# Shaping a nanobody against a Comamonas CdiI protein

The target is a CdiI C-terminal domain-containing protein from Comamonas.

Target sequence: MTFNIKISKDTKCENGFHYEIDIGAHREVVPIMTTRWSPEAYKRQWVEALEFLVASRSSRCALITCIQPESVSYGITYWALFREGDFVYFQERFIRYGYRRFLISPMTVDRYMPDRMEGTFEEYSQISEWVLPISDIQKFLLSINDGYFQKHHL

Starting nanobody, numbered sequentially rather than by an antibody scheme: QVQLQESGGGLVQAGGSLRLSCAASGNISSYNRMGWYRQAPGKEREFVASIVLDVITKYADSVKGRFTISRDNAKNTVYLQMNSLKPEDTAVYYCAVGLDNRVGPRGDYDYWGQGTQVTVSS

In silico complex, binder last:
């Protein structure tokens, strides 16, 4: 059980893609829109966000999983990651542009997303949340370096 | 498959303490969520406490500060230390295991024990 995130071409949809995320034993496979961002742009954003998360024991980041032109979408879908010491908490979220459309972007989601523990206990108990040790994120980042090395040395 | 067996229940006076144990047989790891639920007569089963990654704990508000969940992975056993017991704590206590790493009460647990009775007299 560990962390992983990747994009693959959808075998059922010509020119379609999906992302797959493993959060320990929790696994999701979801179509991902590439109308605004390429698969490579998503991957780059994920790596940069995770590197930021690893650099500080009290940090947070967002992994963008759906970004579309504002003409067809009202917000951004992402995984919110909250680091508390040696642990990372995961919640799947959506942030609306709304009245903050000039402030909300893939580069600012982590600034404007709600905190991990906002709401009453009853509201919090309705939220799905998973936890991993930060070492699983570190292992993932190391595995990408190995994969990058293999891919670029062929 | 995982099988769960609770123990340690009984009768205790208000203000007393009990320690529940739940031994699990089968393959589980610290990534798997373990928890305690309770059900009083005529009530729905309610969340009491959970633990994942050995140290990530959650408690129902009604038991915070009085109950402590802990886990011994070498023995595949989870414990519930119950202090300052009140008559309202009277219930059948169930151990549960989820094959995931969720935090708190949300989500289905995959395996349940048969329960152990805790009775707190006034």

All structures here are computed, so read every effect on binding as a prediction, not a measurement.

## The CDR3 loop and CDR2 position 58

What happens when the binder takes two mutations, asparagine 101 to glycine and valine 103 to isoleucine? In CDR3, Asn101 hydrogen-bonds to the backbone of target Ile23, Ala25 and Val131. Val103 rests against target Tyr89 and Val131 and pairs its backbone with Glu129.

Result: The mutant comes out behind in the prediction, so the starting design remains the template, the design on which mutations are made. The nanobody docks differently, with Gly101 bonding to the backbone of target Phe94 and Ile103 lying along target Glu92, Arg93 and Phe94. Losing the asparagine side chain may release the original arrangement.

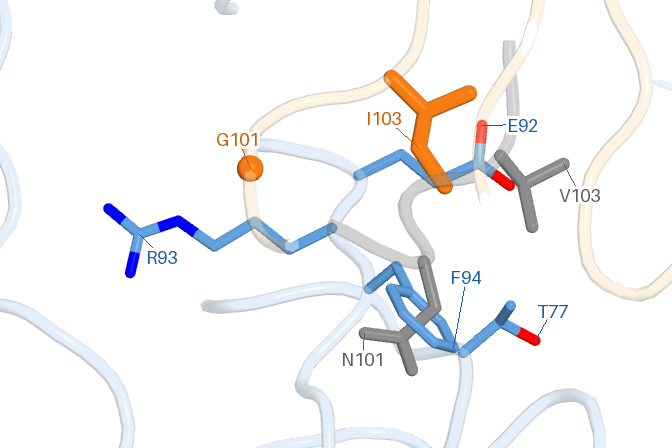
Asparagine 101 to glycine and valine 103 to isoleucine near target Glu92, Arg93 and Phe94, with the old binder laid onto the new pose, old side chains gray, new ones orange and target residues blue. These views use one predicted model apiece and draw its polar contacts as dashes; the text goes by what most predictions agree on, which may be fewer bonds.

How does the binder fare with lysine 58 to leucine and leucine 99 to phenylalanine? Lys58, in CDR2, touches target Tyr124 and lies near the similarly charged Arg116. Leu99, in CDR3, only grazes target Ala25.

Result: This pair comes out far ahead in the prediction and becomes the template. Leu58 meets target Phe121, while Phe99 still only grazes Ala25. In CDR1, Asn32 picks up target Met1 as Tyr31 lets go of target Met1, Leu132 and Pro133. Trading charge repulsion for a hydrophobic contact is a plausible explanation, though neither mutation is tested alone.

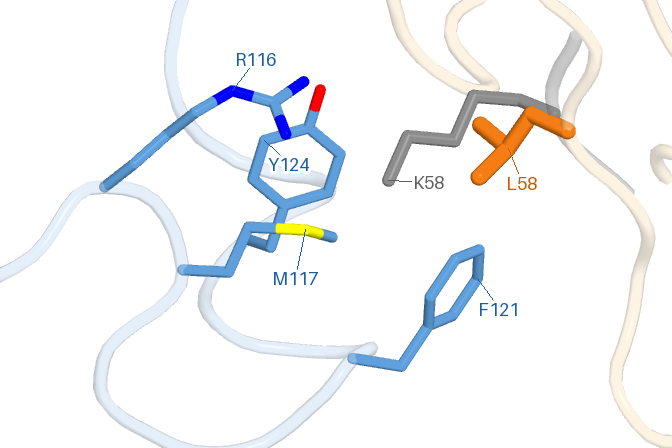
Lysine 58 to leucine, with target Arg116, Phe121 and Tyr124.

What about aspartate 100 to histidine with glycine 104 to tyrosine? These CDR3 residues merely brush target Ala25 and Tyr124, respectively.

Result: The prediction puts the mutant far behind, with no reliable docking arrangement. Contacts cannot explain this, but a residue that scarcely meets the target may still shape its loop.

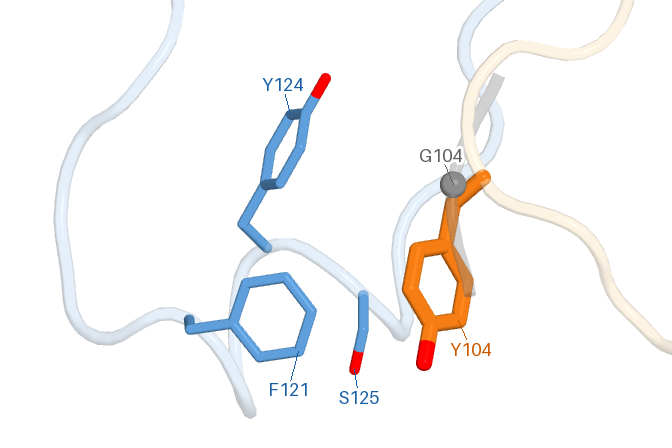
Glycine 104 to tyrosine, with target Phe121, Tyr124 and Ser125.

What follows from leucine 58 to arginine and arginine 102 to histidine? Binder Leu58 leans on target Phe121, and Arg102, in CDR3, on target Trp130.

Result: This mutant also lands far behind, and its placement is uncertain. Restoring a positive charge near target Arg116 could hurt, as could losing the long side chain beside Trp130.

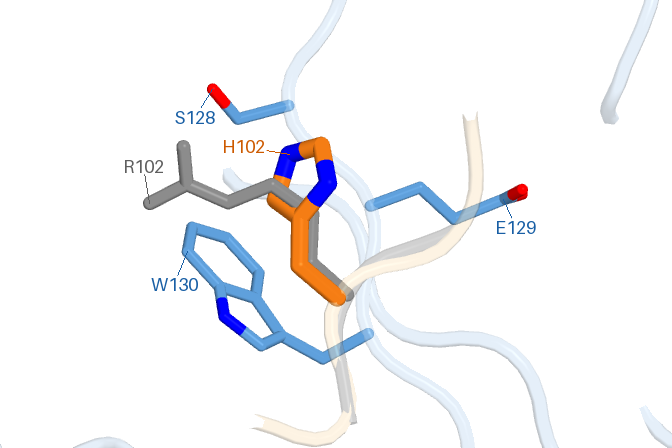
Arginine 102 to histidine, with target Ser128, Glu129 and Trp130.

How does leucine 58 to lysine combine with asparagine 101 to isoleucine? Binder Leu58 contacts target Phe121. In this template, Asn101 touches target Met1 as well as making its hydrogen bonds.

Result: The combination comes out far behind in the prediction, without a trustworthy pose. Lysine may bring back the repulsion, and isoleucine cannot form side-chain hydrogen bonds, so either could be responsible.

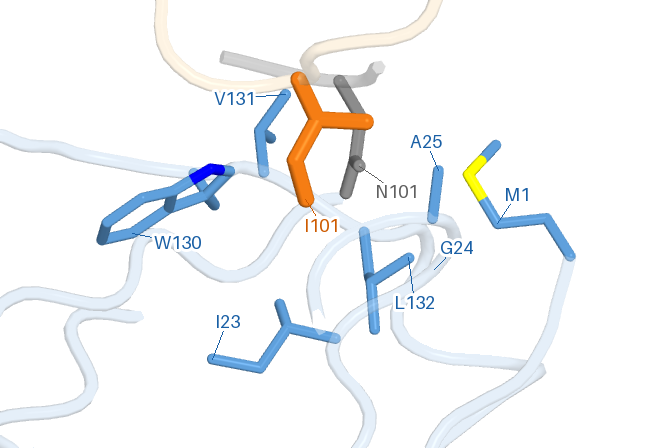
Asparagine 101 to isoleucine, laid onto the template's pose, with target Ile23, Ala25 and Val131.

## The hydrophobic patch and neighboring CDR3 contacts

Does leucine 53 to isoleucine make a difference? This CDR2 leucine sits against target Met1, Phe87, Val131 and Leu132.

Result: The two designs come out about level, and the template keeps leucine. Ile53 loses target Leu132 but holds the other contacts, suggesting that this patch tolerates a differently branched hydrophobic side chain of the same size.

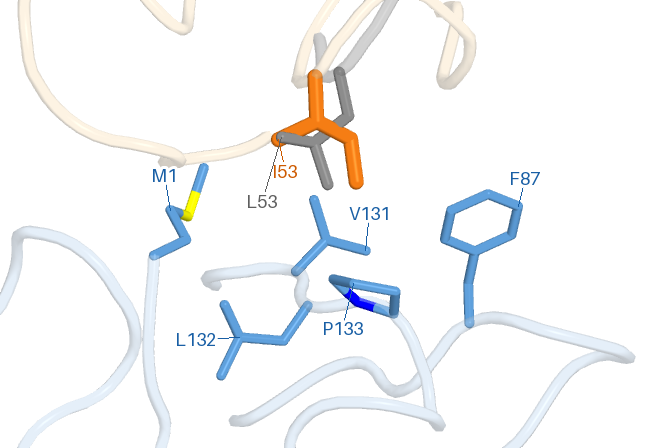
Leucine 53 to isoleucine, with target Met1, Phe87, Val131 and Leu132.

What do glycine 104 to valine and proline 105 to tyrosine do together? In CDR3, Gly104 skims target Tyr124, while Pro105 rests on target Phe121 and Ser125.

Result: They leave the mutant far behind in the prediction. Val104 now contacts target Tyr124 and Ser125, and binder Val103 and Arg106 also gain contacts, but Tyr105 finds no lasting partner. Glycine and proline both have unusual backbone preferences, so the added packing may come at the cost of loop shape.

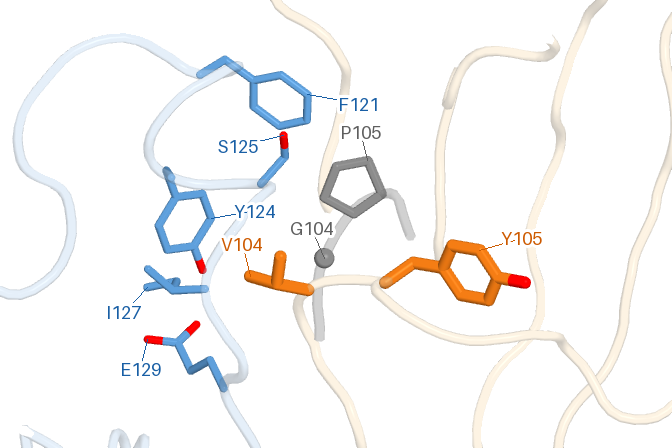
Glycine 104 to valine and proline 105 to tyrosine, with target Phe121, Tyr124 and Ser125.

What is the effect of aspartate 100 to asparagine? The binder's negatively charged Asp100 makes only glancing contact with target Ala25.

Result: The prediction is essentially unchanged, and the mutation is not carried forward. Asn100 is just as peripheral, so the charge here seems to matter little.

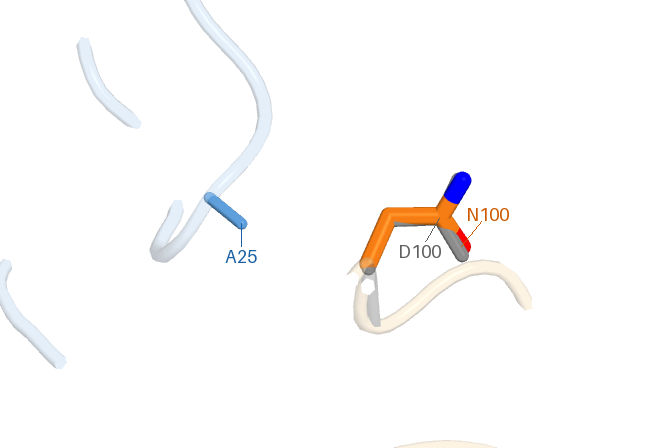
Aspartate 100 to asparagine, with target Ala25.

How do asparagine 101 to glycine and valine 103 to isoleucine behave on the current template? Binder Asn101 touches target Met1 and bonds to Ile23, Ala25 and Val131. Binder Val103 meets target Tyr89, Val131 and the Glu129 backbone.

Result: The mutant comes out far behind. Ile103 keeps the valine's contacts, and binder Asp100 settles against target Ala25, but Gly101 retains only the backbone pairing with target Val131. The missing asparagine side chain is the likelier cause, although the mutations are not separated.

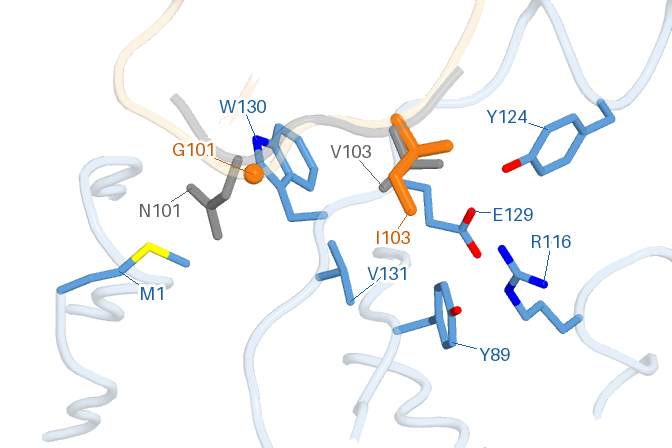
Asparagine 101 to glycine and valine 103 to isoleucine, with target Met1, Tyr89, Glu129 and Val131.

What if the only mutation is asparagine 101 to methionine? This exchanges the binder's amide, which bonds to the target backbone, for a flexible hydrophobic chain.

Result: Methionine comes out behind in the prediction. It keeps the backbone pairing with target Val131 and presses against Val131 and Leu132, both of which binder Leu53 loses. The new packing apparently displaces a neighbor without making up for the amide's hydrogen bonds.

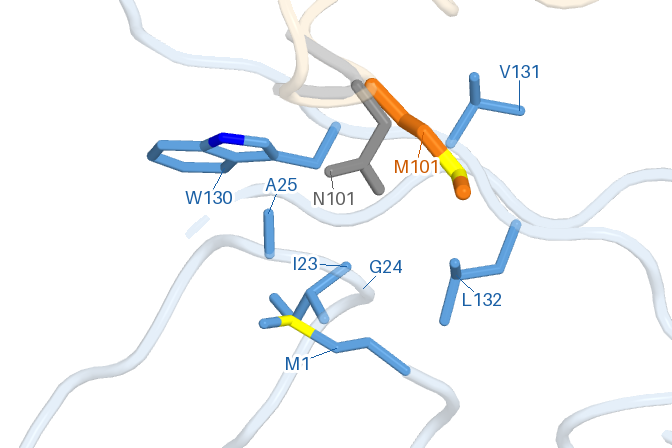
Asparagine 101 to methionine, with target Ile23, Ala25, Val131 and Leu132.

## CDR2 and the target's aromatic residues

How does the interface respond to isoleucine 56 to phenylalanine? Binder Ile56 nestles against target Phe87, Tyr89 and Val131, all on strands.

Result: The mutant falls far behind the template. Phe56 keeps only target Tyr89, while binder Leu53 loses target Leu132 and binder Val103 loses Tyr89. The ring is probably too bulky to sit where isoleucine does.

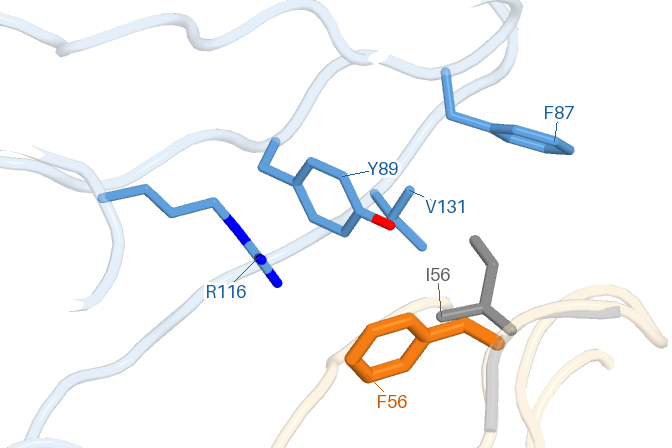
Isoleucine 56 to phenylalanine, with target Phe87, Tyr89 and Val131.

What comes of leucine 53 to tyrosine with leucine 58 to histidine? Binder Leu53 covers target Met1, Phe87, Val131 and Leu132, and binder Leu58 touches target Phe121.

Result: In the prediction, this pair comes out far behind. Tyr53 exchanges target Met1 and Leu132 for Pro133, and His58 makes no consistent contact. Elsewhere in the binder, Val103 gains contacts while Asn32, Ile56 and Pro105 lose some. The more polar rings may fit these hydrophobic sites poorly, but their separate effects are unknown.

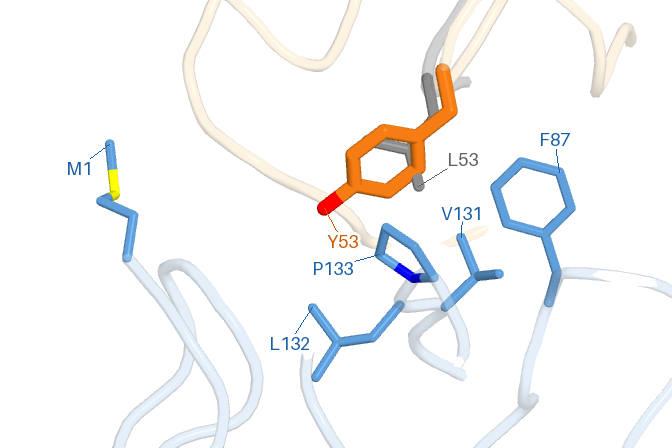
Leucine 53 to tyrosine, with target Phe87, Val131 and Pro133.

Does tyrosine 59 to asparagine change anything? Binder Tyr59 scarcely reaches target Phe121.

Result: The mutant is roughly even with the template, which stays as it is. Asn59 remains marginal, and the binder's framework residue Asp61 gains contact with target Phe121. The tyrosine ring seems to add little to predicted binding.

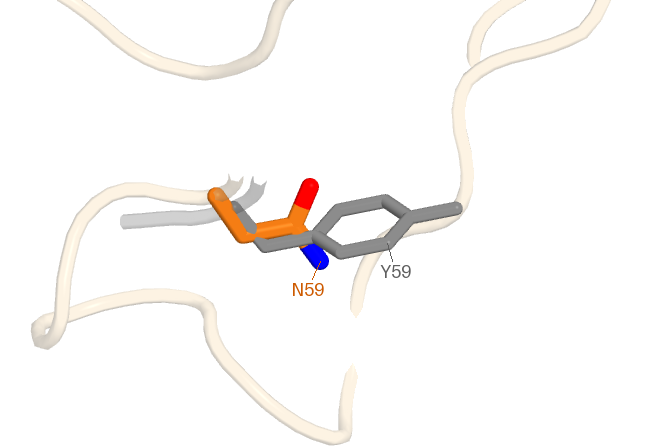
Tyrosine 59 to asparagine, with no target residue close enough to be drawn.

## The target helix and adjoining strands

What does proline 105 to serine do on its own? The binder's proline ring lies against Phe121 and Ser125 on the target helix.

Result: Serine puts the design far behind in the prediction. It has no stable target contact, and binder Leu58 also loses target Phe121, although binder Val103 gains packing with target Glu129. Proline probably supplies both a nonpolar surface and a fixed bend, consistent with the earlier mutant carrying tyrosine here.

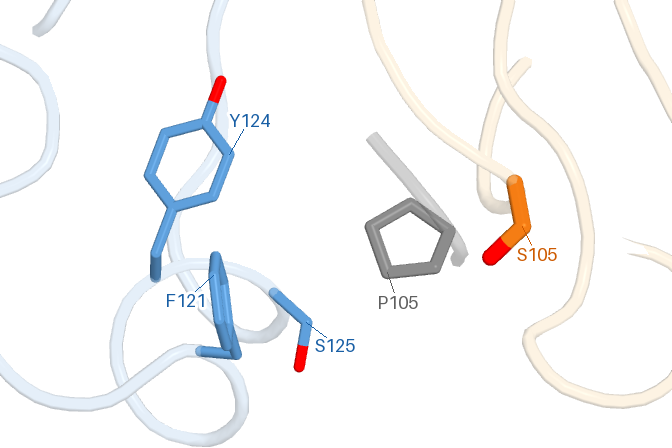
Proline 105 to serine, with target Phe121, Tyr124 and Ser125.

And valine 103 to serine? Binder Val103 sits against target Tyr89 and Val131 while its backbone bonds to Glu129.

Result: This mutant comes out far behind too. Ser103 keeps those partners and adds packing and a hydrogen bond with target Glu129, but binder Ile56 loses target Tyr89. A small hydroxyl side chain likely fills this hydrophobic site poorly, despite the extra bond.

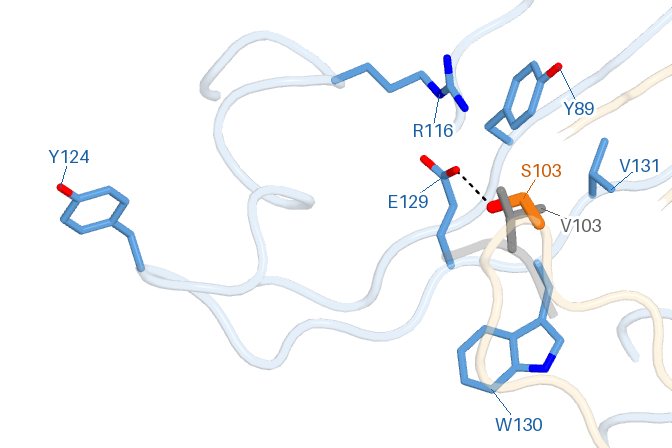
Valine 103 to serine, with target Tyr89, Glu129 and Val131.

How does isoleucine 56 to tyrosine fare? It places a hydroxyl-bearing ring where the binder's isoleucine meets target Phe87, Tyr89 and Val131.

Result: The prediction leaves it far behind. Tyr56 keeps target Tyr89 and hydrogen-bonds to Arg116, but gives up Phe87 and Val131. Phenylalanine loses the same partners, which points to a mismatch in shape that a hydrogen bond does not repair.

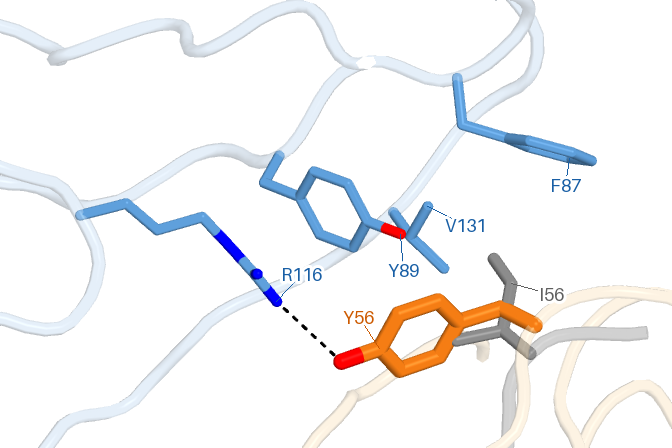
Isoleucine 56 to tyrosine, with target Phe87, Tyr89, Arg116 and Val131.

What happens with leucine 58 to phenylalanine? Binder Leu58 rests against Phe121 on the target helix.

Result: The mutant comes out ahead in the prediction and becomes the template. Phe58 reaches both Phe121 and Tyr124 of the target. Binder Asp61, Arg102 and Arg106 gain contacts with target Phe121, Ser128 and Gln126, respectively. The larger nonpolar ring probably bridges the helix's aromatic side chains better than leucine can.

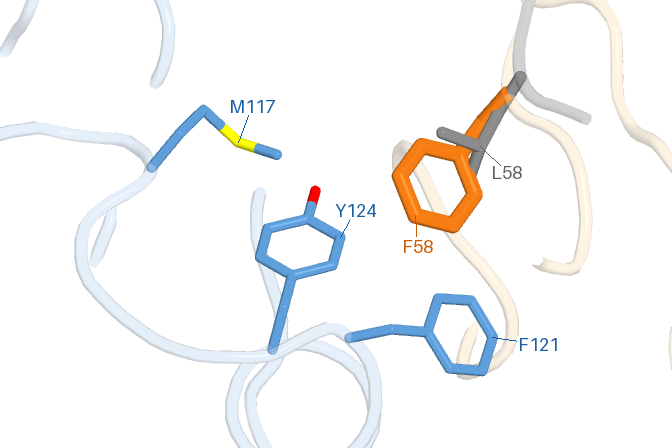
Leucine 58 to phenylalanine, with target Met117, Phe121 and Tyr124.

What about phenylalanine 58 to lysine with asparagine 101 to glycine? Binder Phe58 spans target Phe121 and Tyr124, while binder Asn101 touches target Met1 and bonds to Ile23, Ala25 and Val131.

Result: The pair comes out far behind, with no dependable placement on the target, and is not kept. Removing aromatic packing and the amide's hydrogen bonds together plausibly loosens two anchors at once.

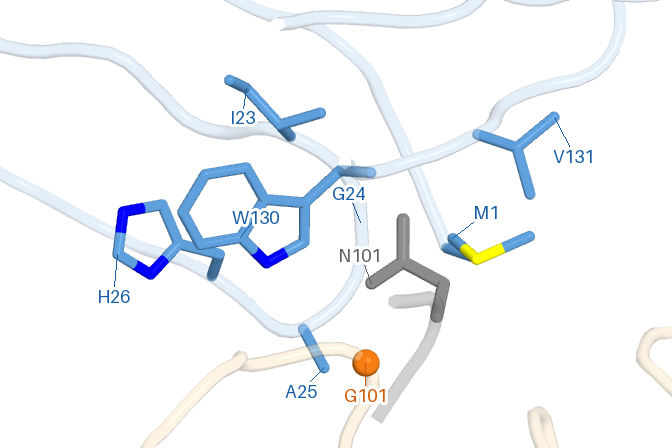
Asparagine 101 to glycine, laid onto the template's pose, with target Ile23, Ala25 and Val131.

## The whole interface

The best design carries lysine 58 to phenylalanine, reached by way of leucine, and leucine 99 to phenylalanine. It comes out far ahead of the start in the prediction, with a confidently modeled interface.

Final nanobody: QVQLQESGGGLVQAGGSLRLSCAASGNISSYNRMGWYRQAPGKEREFVASIVLDVITFYADSVKGRFTISRDNAKNTVYLQMNSLKPEDTAVYYCAVGFDNRVGPRGDYDYWGQGTQVTVSS

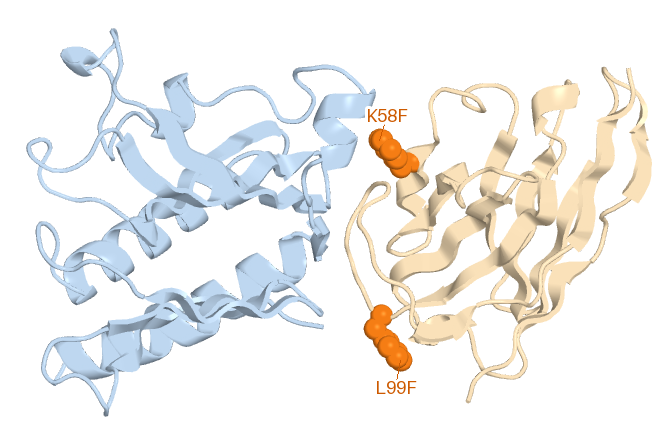
The final complex, with the target pale blue, the binder pale orange and side chains that differ from the start as orange spheres.

The predictions favor a hydrophobic CDR2 with side chains sized to each site. Binder position 58 does best with phenylalanine against target Phe121 and Tyr124, and positive charge there, near target Arg116, appears unfavorable. Position 56 favors isoleucine over aromatic rings against target Phe87, Tyr89 and Val131, while position 53 accepts leucine or isoleucine.

In CDR3, they favor Asn101 for hydrogen bonds to the target backbone, nonpolar Val103 against the strands and Pro105 against the helix. Keeping binder Arg102 and Gly104 is prudent, though each is changed only alongside another mutation. Binder positions 59 and 100 tolerate asparagine, and the contribution of Phe99 is unresolved. Above all, the predictions argue against trading well-fitted hydrophobic packing for an extra hydrogen bond, or the hydrogen bonds of Asn101 for extra packing.